# Tuning a minibinder against a DUF5675 domain-containing protein

Target, the DUF5675 domain-containing protein: MDLRVKRLEFSDDSTIGELSVDGEFECYTLEDKVRPVKIKGKTAIFAGQYEVVINFSQRFQKTLPLLLNVPSFEGVRIHPGNISANTEGCILVGDTKGVNFIGQSRVAFDRLFQKMKAAAETQKIFIEIE

Starting binder: DPDVEEARRVLAGADFEGADPELRMRYENLQLLLARYERAEPGSEEAEETRQMIRAVLEDLRIYLEEQAAQ

Folding the sequences together gives this model.
């Protein structure tokens, strides 16, 4: 399974993009601001390809997708949320977007996560951040 | 405004310390958005945008609570 995030809207607060699953549009994304040098809690991850596994998050006390081998970051996950304050490098997902905001995040995440869990039974998952 | 009033009711009954991490995140989002709404000029574009964001957070919260109740 190949996930792709295309970063489209860059602001001083956040980065809004589009997530596709195997070339088909799935939902919008929200990340922290893209920066050339990391500022803790305020920086999006580097563009590149990452393997994604599904495992238990001690922070959230539930099973979530985890991006592996992210430079300078630990615990980068895909999870529900609405604003950049909800993440420190994670990728938030939602079915609607506004200014530095995504909505319908619970529904979008549940839909994506069910697809990812099914795919992970038989194949590896990769995410490309553009 | 019914969305703003519902957000106030939700926060008045909220147990932030007993909430799981996702529920607490949603309560915190409502606090931030209510404060932004109250600072905005009544009837302005910013006030209307913030009100719609409050509605979106309330919808995500409702769905999450329904999922927890079904477990």
């Amino acid at each position: 399974m190949d996930l792709r995030v295309k970063r489209l809207e860059f602001s001083d607060d956040s980065t809004i993009g589009e997530l596709s699953v195997d070339g088909e549009f799935e939902c919008y994304t929200l990340e922290d601001k893209v920066r050339p040098v990391k500022i803790k809690g305020k920086t999006a991850i580097f563009a590149g390809q990452y393997e994604v596994v599904i495992n238990f998050s001690q922070r959230f006390q539930k099973t979530l997708p985890l991006l592996l081998n992210v430079p300078s970051f630990e615990g980068v996950r895909i999870h529900p949320g609405n604003i950049s304050a909800n993440t420190e490098g994670c990728i938030l997902v939602g079915d609607t977007k506004g200014v530095n905001f995504i909505g319908q995040s619970r529904v979008a995440f549940d839909r994506l996560f069910q697809k990812m869990k099914a795919a992970a039974e038989t194949q590896k998952i990769f995410i490309e951040i553009e | 405004d019914p969305d703003v009033e519902e957000a106030r009711r939700v926060l008045a009954g909220a147990d932030f310390e007993g909430a799981d991490p996702e529920l607490r995140m949603r309560y915190e989002n409502l606090q931030l958005l209510l404060a932004r709404y109250e600072r905005a000029e009544p009837g302005s574009e910013e006030a209307e945008e913030t009100r719609q964001m409050i509605r979106a957070v309330l919808e995500d919260l409702r769905i999450y609570l329904e999922e927890q109740a079904a477990q």

All structures and binding effects described here come from computation, not from measurement.

## Helix 2 and the far end of helix 3

What does Leu33→Phe, on the binder's helix 2, do? Predicted binding is essentially unchanged. Leucine only grazes the target's Phe101, while the new ring rests against it. Binder Glu22 and Val57, however, lose their packing with target Pro80 and Asn82, respectively, which may cancel the gain. The starting design remains the template, the best design so far.

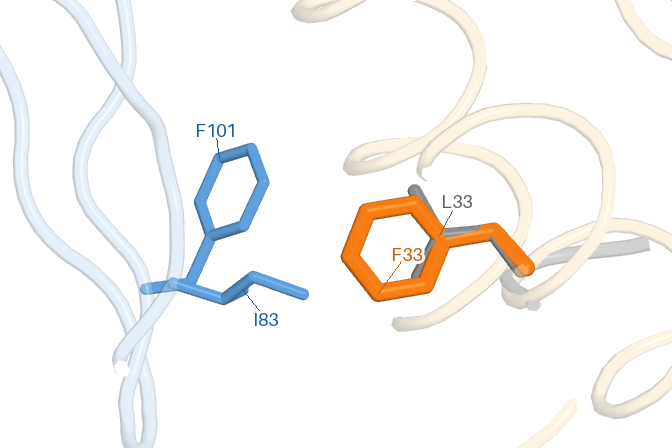
Leu33→Phe with target Ile83 and Phe101, showing the old side chain in gray, the new in orange and target residues in blue. These views use one predicted model apiece and draw its polar contacts as dashes; a bond that most other predictions lack is treated as absent in the text.

How does Glu67→His, near the end of helix 3, fare? This variant is predicted to bind worse. Glutamate lies against target Arg106 and forms a salt bridge with it, whereas histidine merely brushes target Asp110. The bridge seems worth more than relief from Asp110's like charge.

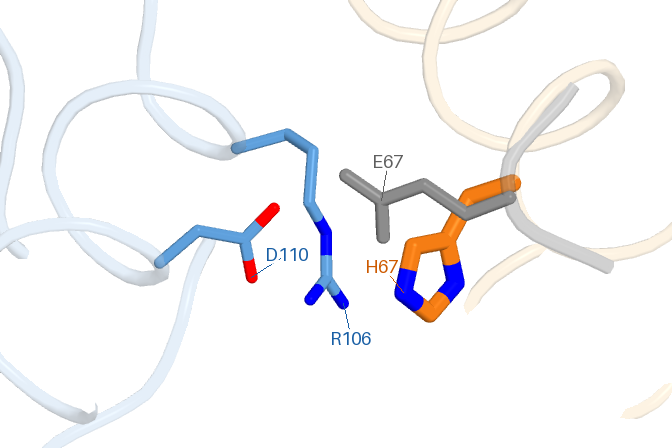
Glu67→His beside target Arg106 and Asp110.

What happens with Glu22→Met on helix 2? Predicted binding is reduced. Glutamate forms salt bridges with target Lys62 and Arg106 and packs against Pro80 and Arg106. Methionine nestles among the target's Phe60, Lys62, His79 and Pro80, but that wider packing apparently cannot replace the charge pairing.

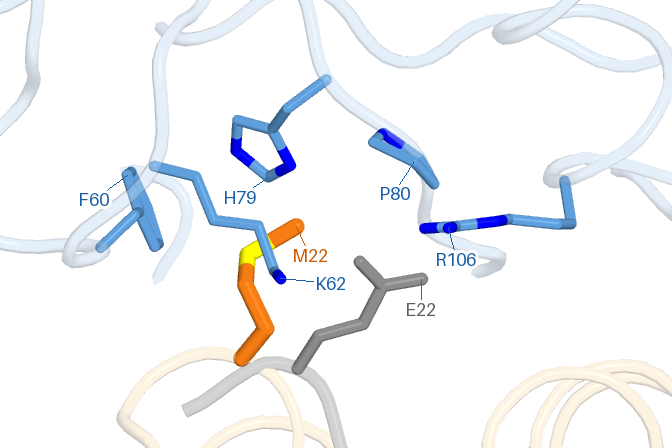
Glu22→Met among target Phe60, Lys62, His79, Pro80 and Arg106.

And Glu22→Asp, at the same position? It underperforms badly in silico. Aspartate keeps the salt bridges but, being one carbon shorter, no longer lies against target Pro80 and Arg106. Binder Glu67 also loses its packing with Arg106. Position 22 appears to need reach as well as charge.

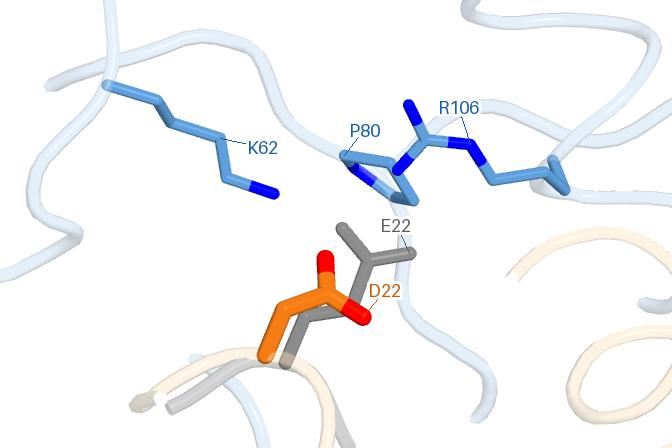
Glu22→Asp with target Lys62, Pro80 and Arg106.

## Along helix 3 and across to binder Asn29

What comes of Met53→Gln on helix 3? The variant is predicted to bind better and becomes the template. Either side chain sits against target Phe101, so the contacts do not explain the gain. An amide of similar length may simply suit the surroundings better.

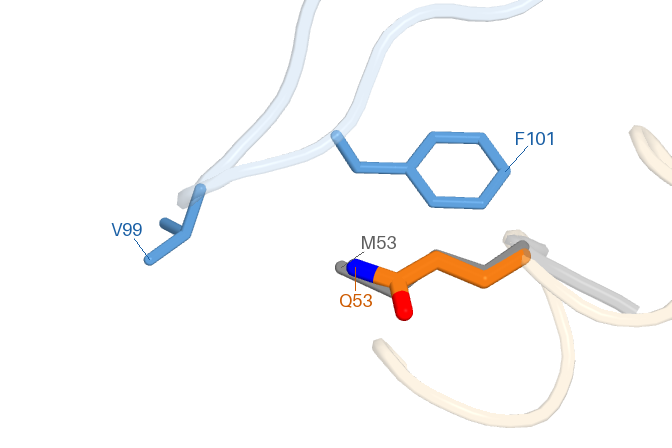
Met53→Gln near target Val99 and Phe101.

With Gln53 in place, how does Ile63→Tyr/Tyr64→Leu do, farther along helix 3? It underperforms the template in silico. Tyr63 covers target Arg106 and Val107 as isoleucine does. Leu64 lacks tyrosine's hydrogen bond to target Lys62 and hardly reaches Arg106. That loss is a plausible cause, though the mutations are not separated here.

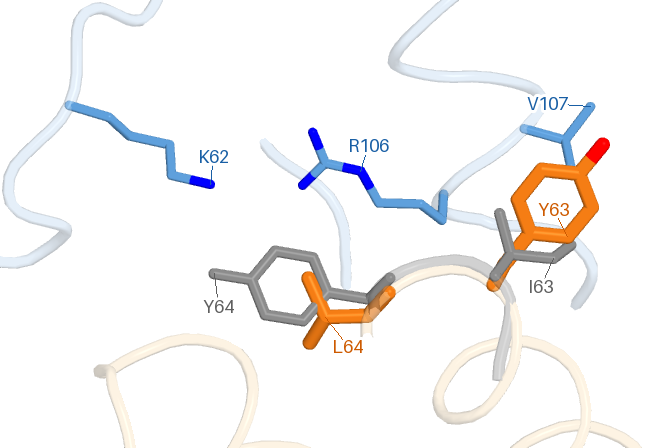
Ile63→Tyr/Tyr64→Leu with target Lys62, Arg106 and Val107.

What is the effect of Asn29→Leu on helix 2? Predicted binding is sharply reduced. Asparagine hydrogen-bonds to target Asn82 and Asn86 while touching Ile83. Leucine, similar in size, touches Asn82 and Ile83 but cannot make those bonds, and binder Met25 loses contact with target Gly81. This site probably calls for a polar group.

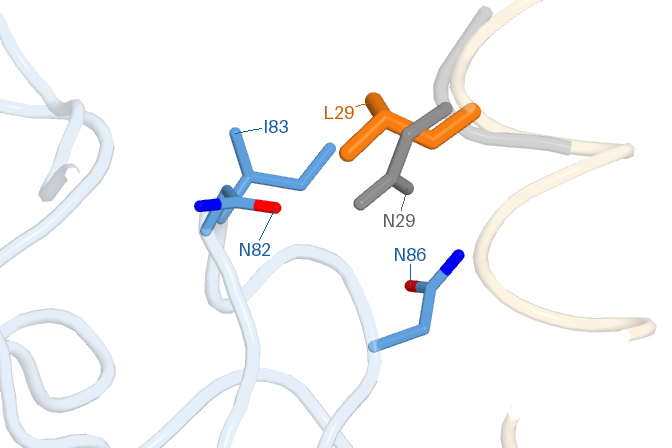
Asn29→Leu beside target Asn82, Ile83 and Asn86.

Where does the helix 3 pair Gln53→Asn/Tyr64→Arg lead? The variant is predicted to bind far worse. Asn53 still meets target Phe101. Arg64 gives up tyrosine's bond to target Lys62 and its packing with Arg106, placing a positive charge near Arg106 instead. Repulsion may outweigh the hydrogen bonds gained elsewhere, although Asn53 could contribute.

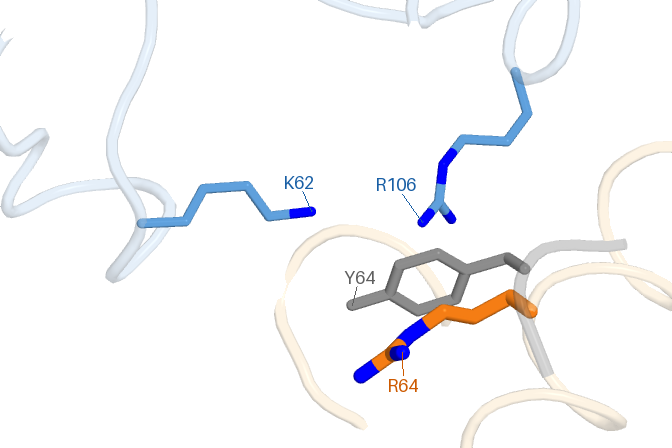
Tyr64→Arg with target Lys62 and Arg106.

## Around the target's basic patch and the middle of helix 3

How about Pro21→Ala/Glu22→Asn, early in helix 2? Predicted binding is greatly reduced. Alanine preserves proline's contacts with target Arg59 and Phe60. Neutral Asn22 touches only Phe60, forfeiting the salt bridges to target Lys62 and Arg106, and binder Arg26 and Tyr64 lose hydrogen bonds. This fits a need for charge and length at 22, without clearing Ala21.

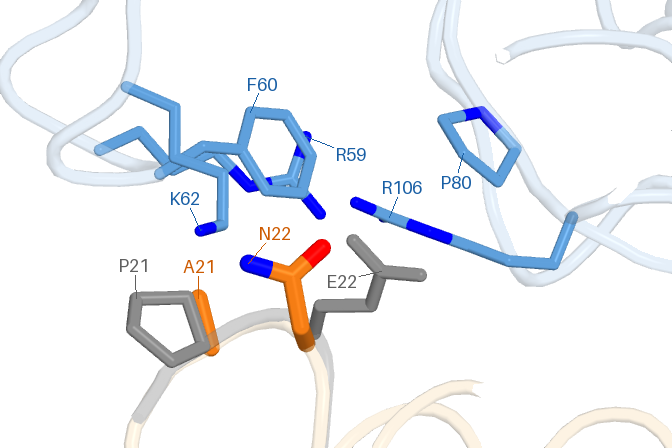
Pro21→Ala/Glu22→Asn among target Arg59, Phe60, Lys62, Pro80 and Arg106.

What does Gln52→Met do on helix 3? It leaves predicted binding about the same, and the template keeps Gln52. Neither side chain makes lasting contact with the target here, which probably explains the indifference.

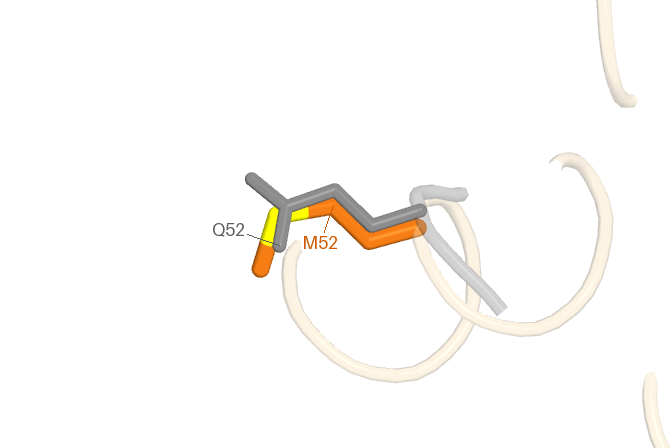
Gln52→Met, with no target residue near enough to draw.

How does Tyr64→Lys compare with the template? It is predicted to bind much worse. A ring that hydrogen-bonds to target Lys62 and leans on Arg106 gives way to a positive charge near both. This lone mutation supports the idea that the basic patch repels a cation at 64, though losing the ring probably costs something too.

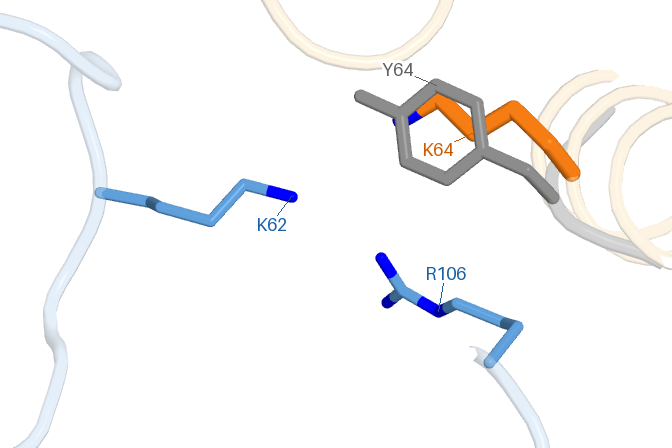
Tyr64→Lys beside target Lys62 and Arg106.

What if two acids are shortened, as Glu22→Asp/Glu49→Asp? The variant underperforms by a wide margin in silico. Asp22 retains only the salt bridge to target Arg106, and Asp49, on helix 3, loses glutamate's contact with target Val99. Binder Arg26 and Asn29 also stop bonding to target Asn82. Since Asp22 is already costly alone, Asp49's share is unclear.

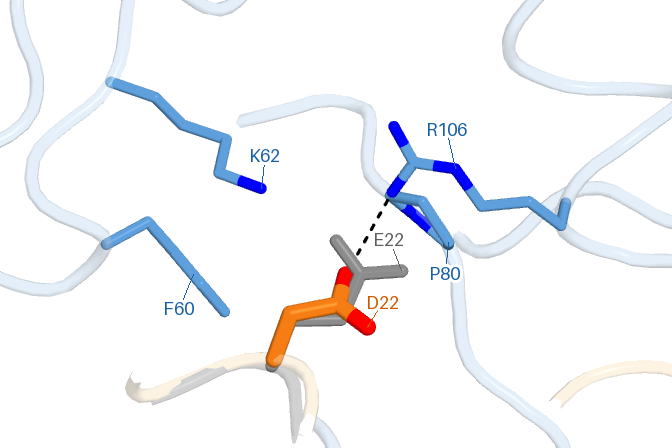
Glu22→Asp with target Phe60, Lys62, Pro80 and Arg106.

## The target's Asn82 loop and Arg106 helix

What follows from Asn29→Tyr/Ile63→Glu, on helices 2 and 3? Predicted binding is steeply reduced. The variant cannot be placed reliably on the target, so its contacts are unknown. Tyrosine may be too bulky for asparagine's spot by target Asn82 and Asn86, and glutamate may poorly replace isoleucine against target Arg106 and Val107.

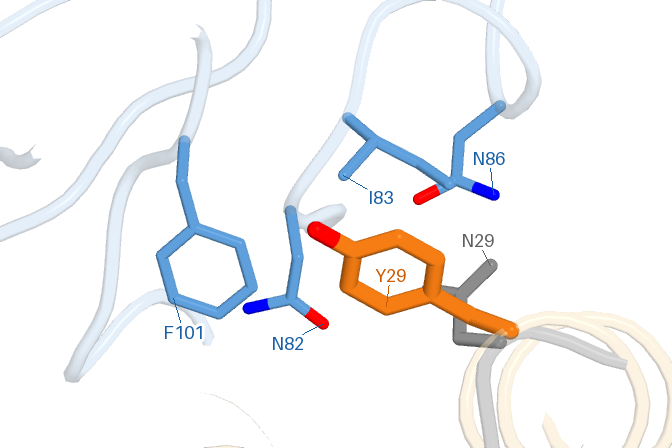
Asn29→Tyr, with the variant laid onto the template's pose, near target Asn82, Ile83, Asn86 and Phe101.

What about Ile63→Arg alone? This variant is predicted to bind worse. Arginine lies against target Arg106 and Val107 just as isoleucine does, so the contacts offer no clear reason. A compact nonpolar side chain may fit this surface better.

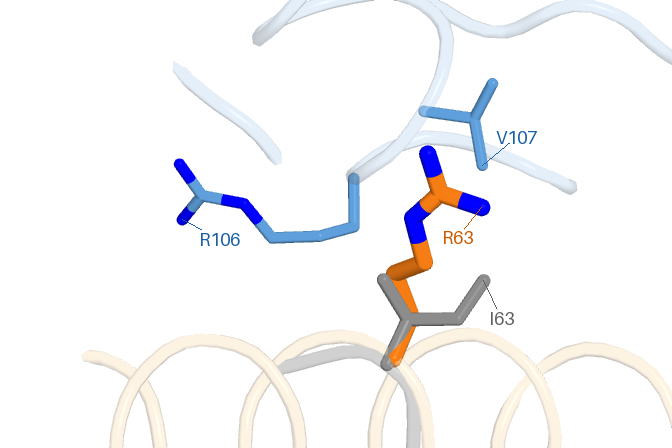
Ile63→Arg beside target Arg106 and Val107.

How does Gln53→Leu/Ile63→Val, within helix 3, turn out? It strongly underperforms in silico. Leu53 keeps contact with target Phe101 and adds Ile83, while Val63 retains isoleucine's partners. Yet binder Arg26 and Asn29 lose their hydrogen bonds to target Asn82. The new packing may unsettle that polar region, but neither mutation can be singled out.

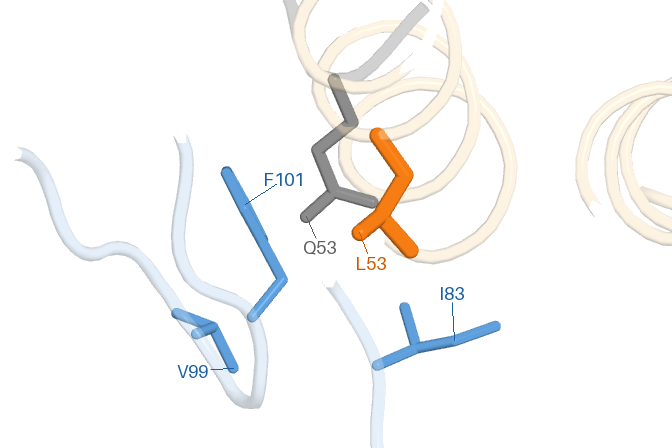
Gln53→Leu with target Ile83, Val99 and Phe101.

What happens with Arg26→Tyr/Asn29→Asp on helix 2? Predicted binding is improved, and the variant becomes the template. Both positions give up hydrogen bonding to target Asn82. Tyr26 only skims target Pro80, Asn82 and Arg106, while Asp29 keeps the Asn86 bond and Ile83 contact. Binder Glu59 and Asp60 gain hydrogen bonds to target Gln104, the latter to its backbone. These bonds, or a more negative face near the basic patch, may help, though neither mutation is tested alone.

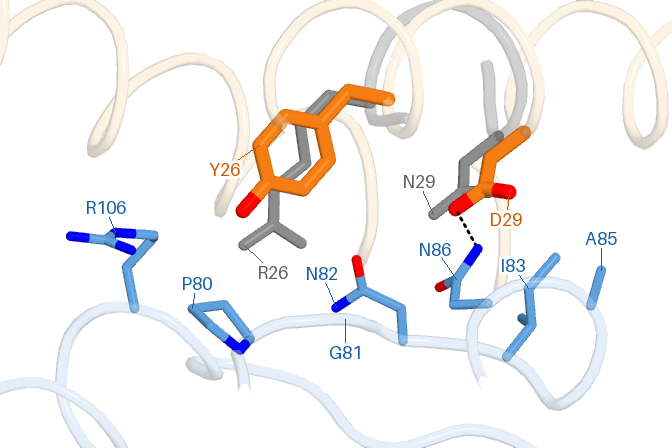
Arg26→Tyr/Asn29→Asp near target Pro80, Asn82, Ile83, Asn86 and Arg106.

## The whole interface

The best design carries Arg26→Tyr/Asn29→Asp/Met53→Gln and is predicted to bind far better than the starting binder, with a confidently modelled interface.

Its sequence: DPDVEEARRVLAGADFEGADPELRMYYEDLQLLLARYERAEPGSEEAEETRQQIRAVLEDLRIYLEEQAAQ

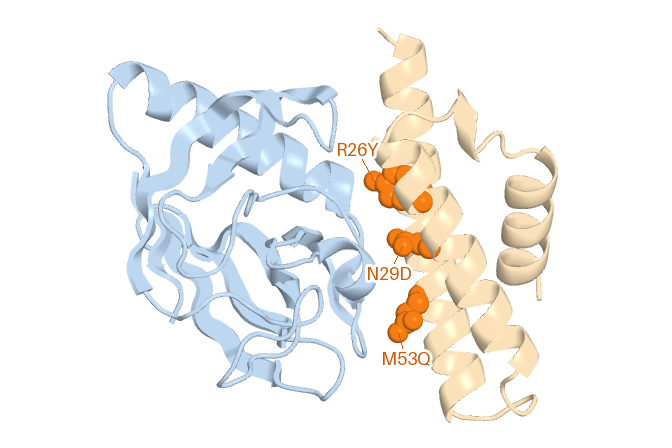
The final complex, with the target pale blue, the binder pale orange and side chains that differ from the start as orange spheres.

What does this target want from a binder? Against its Lys62 and Arg106, the predictions favor glutamate at binder position 22, for both charge and reach. Glu67, Tyr64 and Ile63 also gather around target Arg106, and each does better than the variants replacing it. At binder position 29, they favor a small polar side chain that bonds to target Asn86. At 53 they favor glutamine, which in the final model touches target Ile83 and Phe101 and bonds to Val99's backbone. Binder Asp60, never varied, bonds to target Asn82 and the backbone from Gln104 to Arg106, and looks worth keeping.

The predictions argue against shortening or neutralizing binder Glu22, placing positive charge at 63 or 64, or putting a nonpolar or bulky residue at 29. Extra hydrophobic contact alone does not reliably improve predicted binding.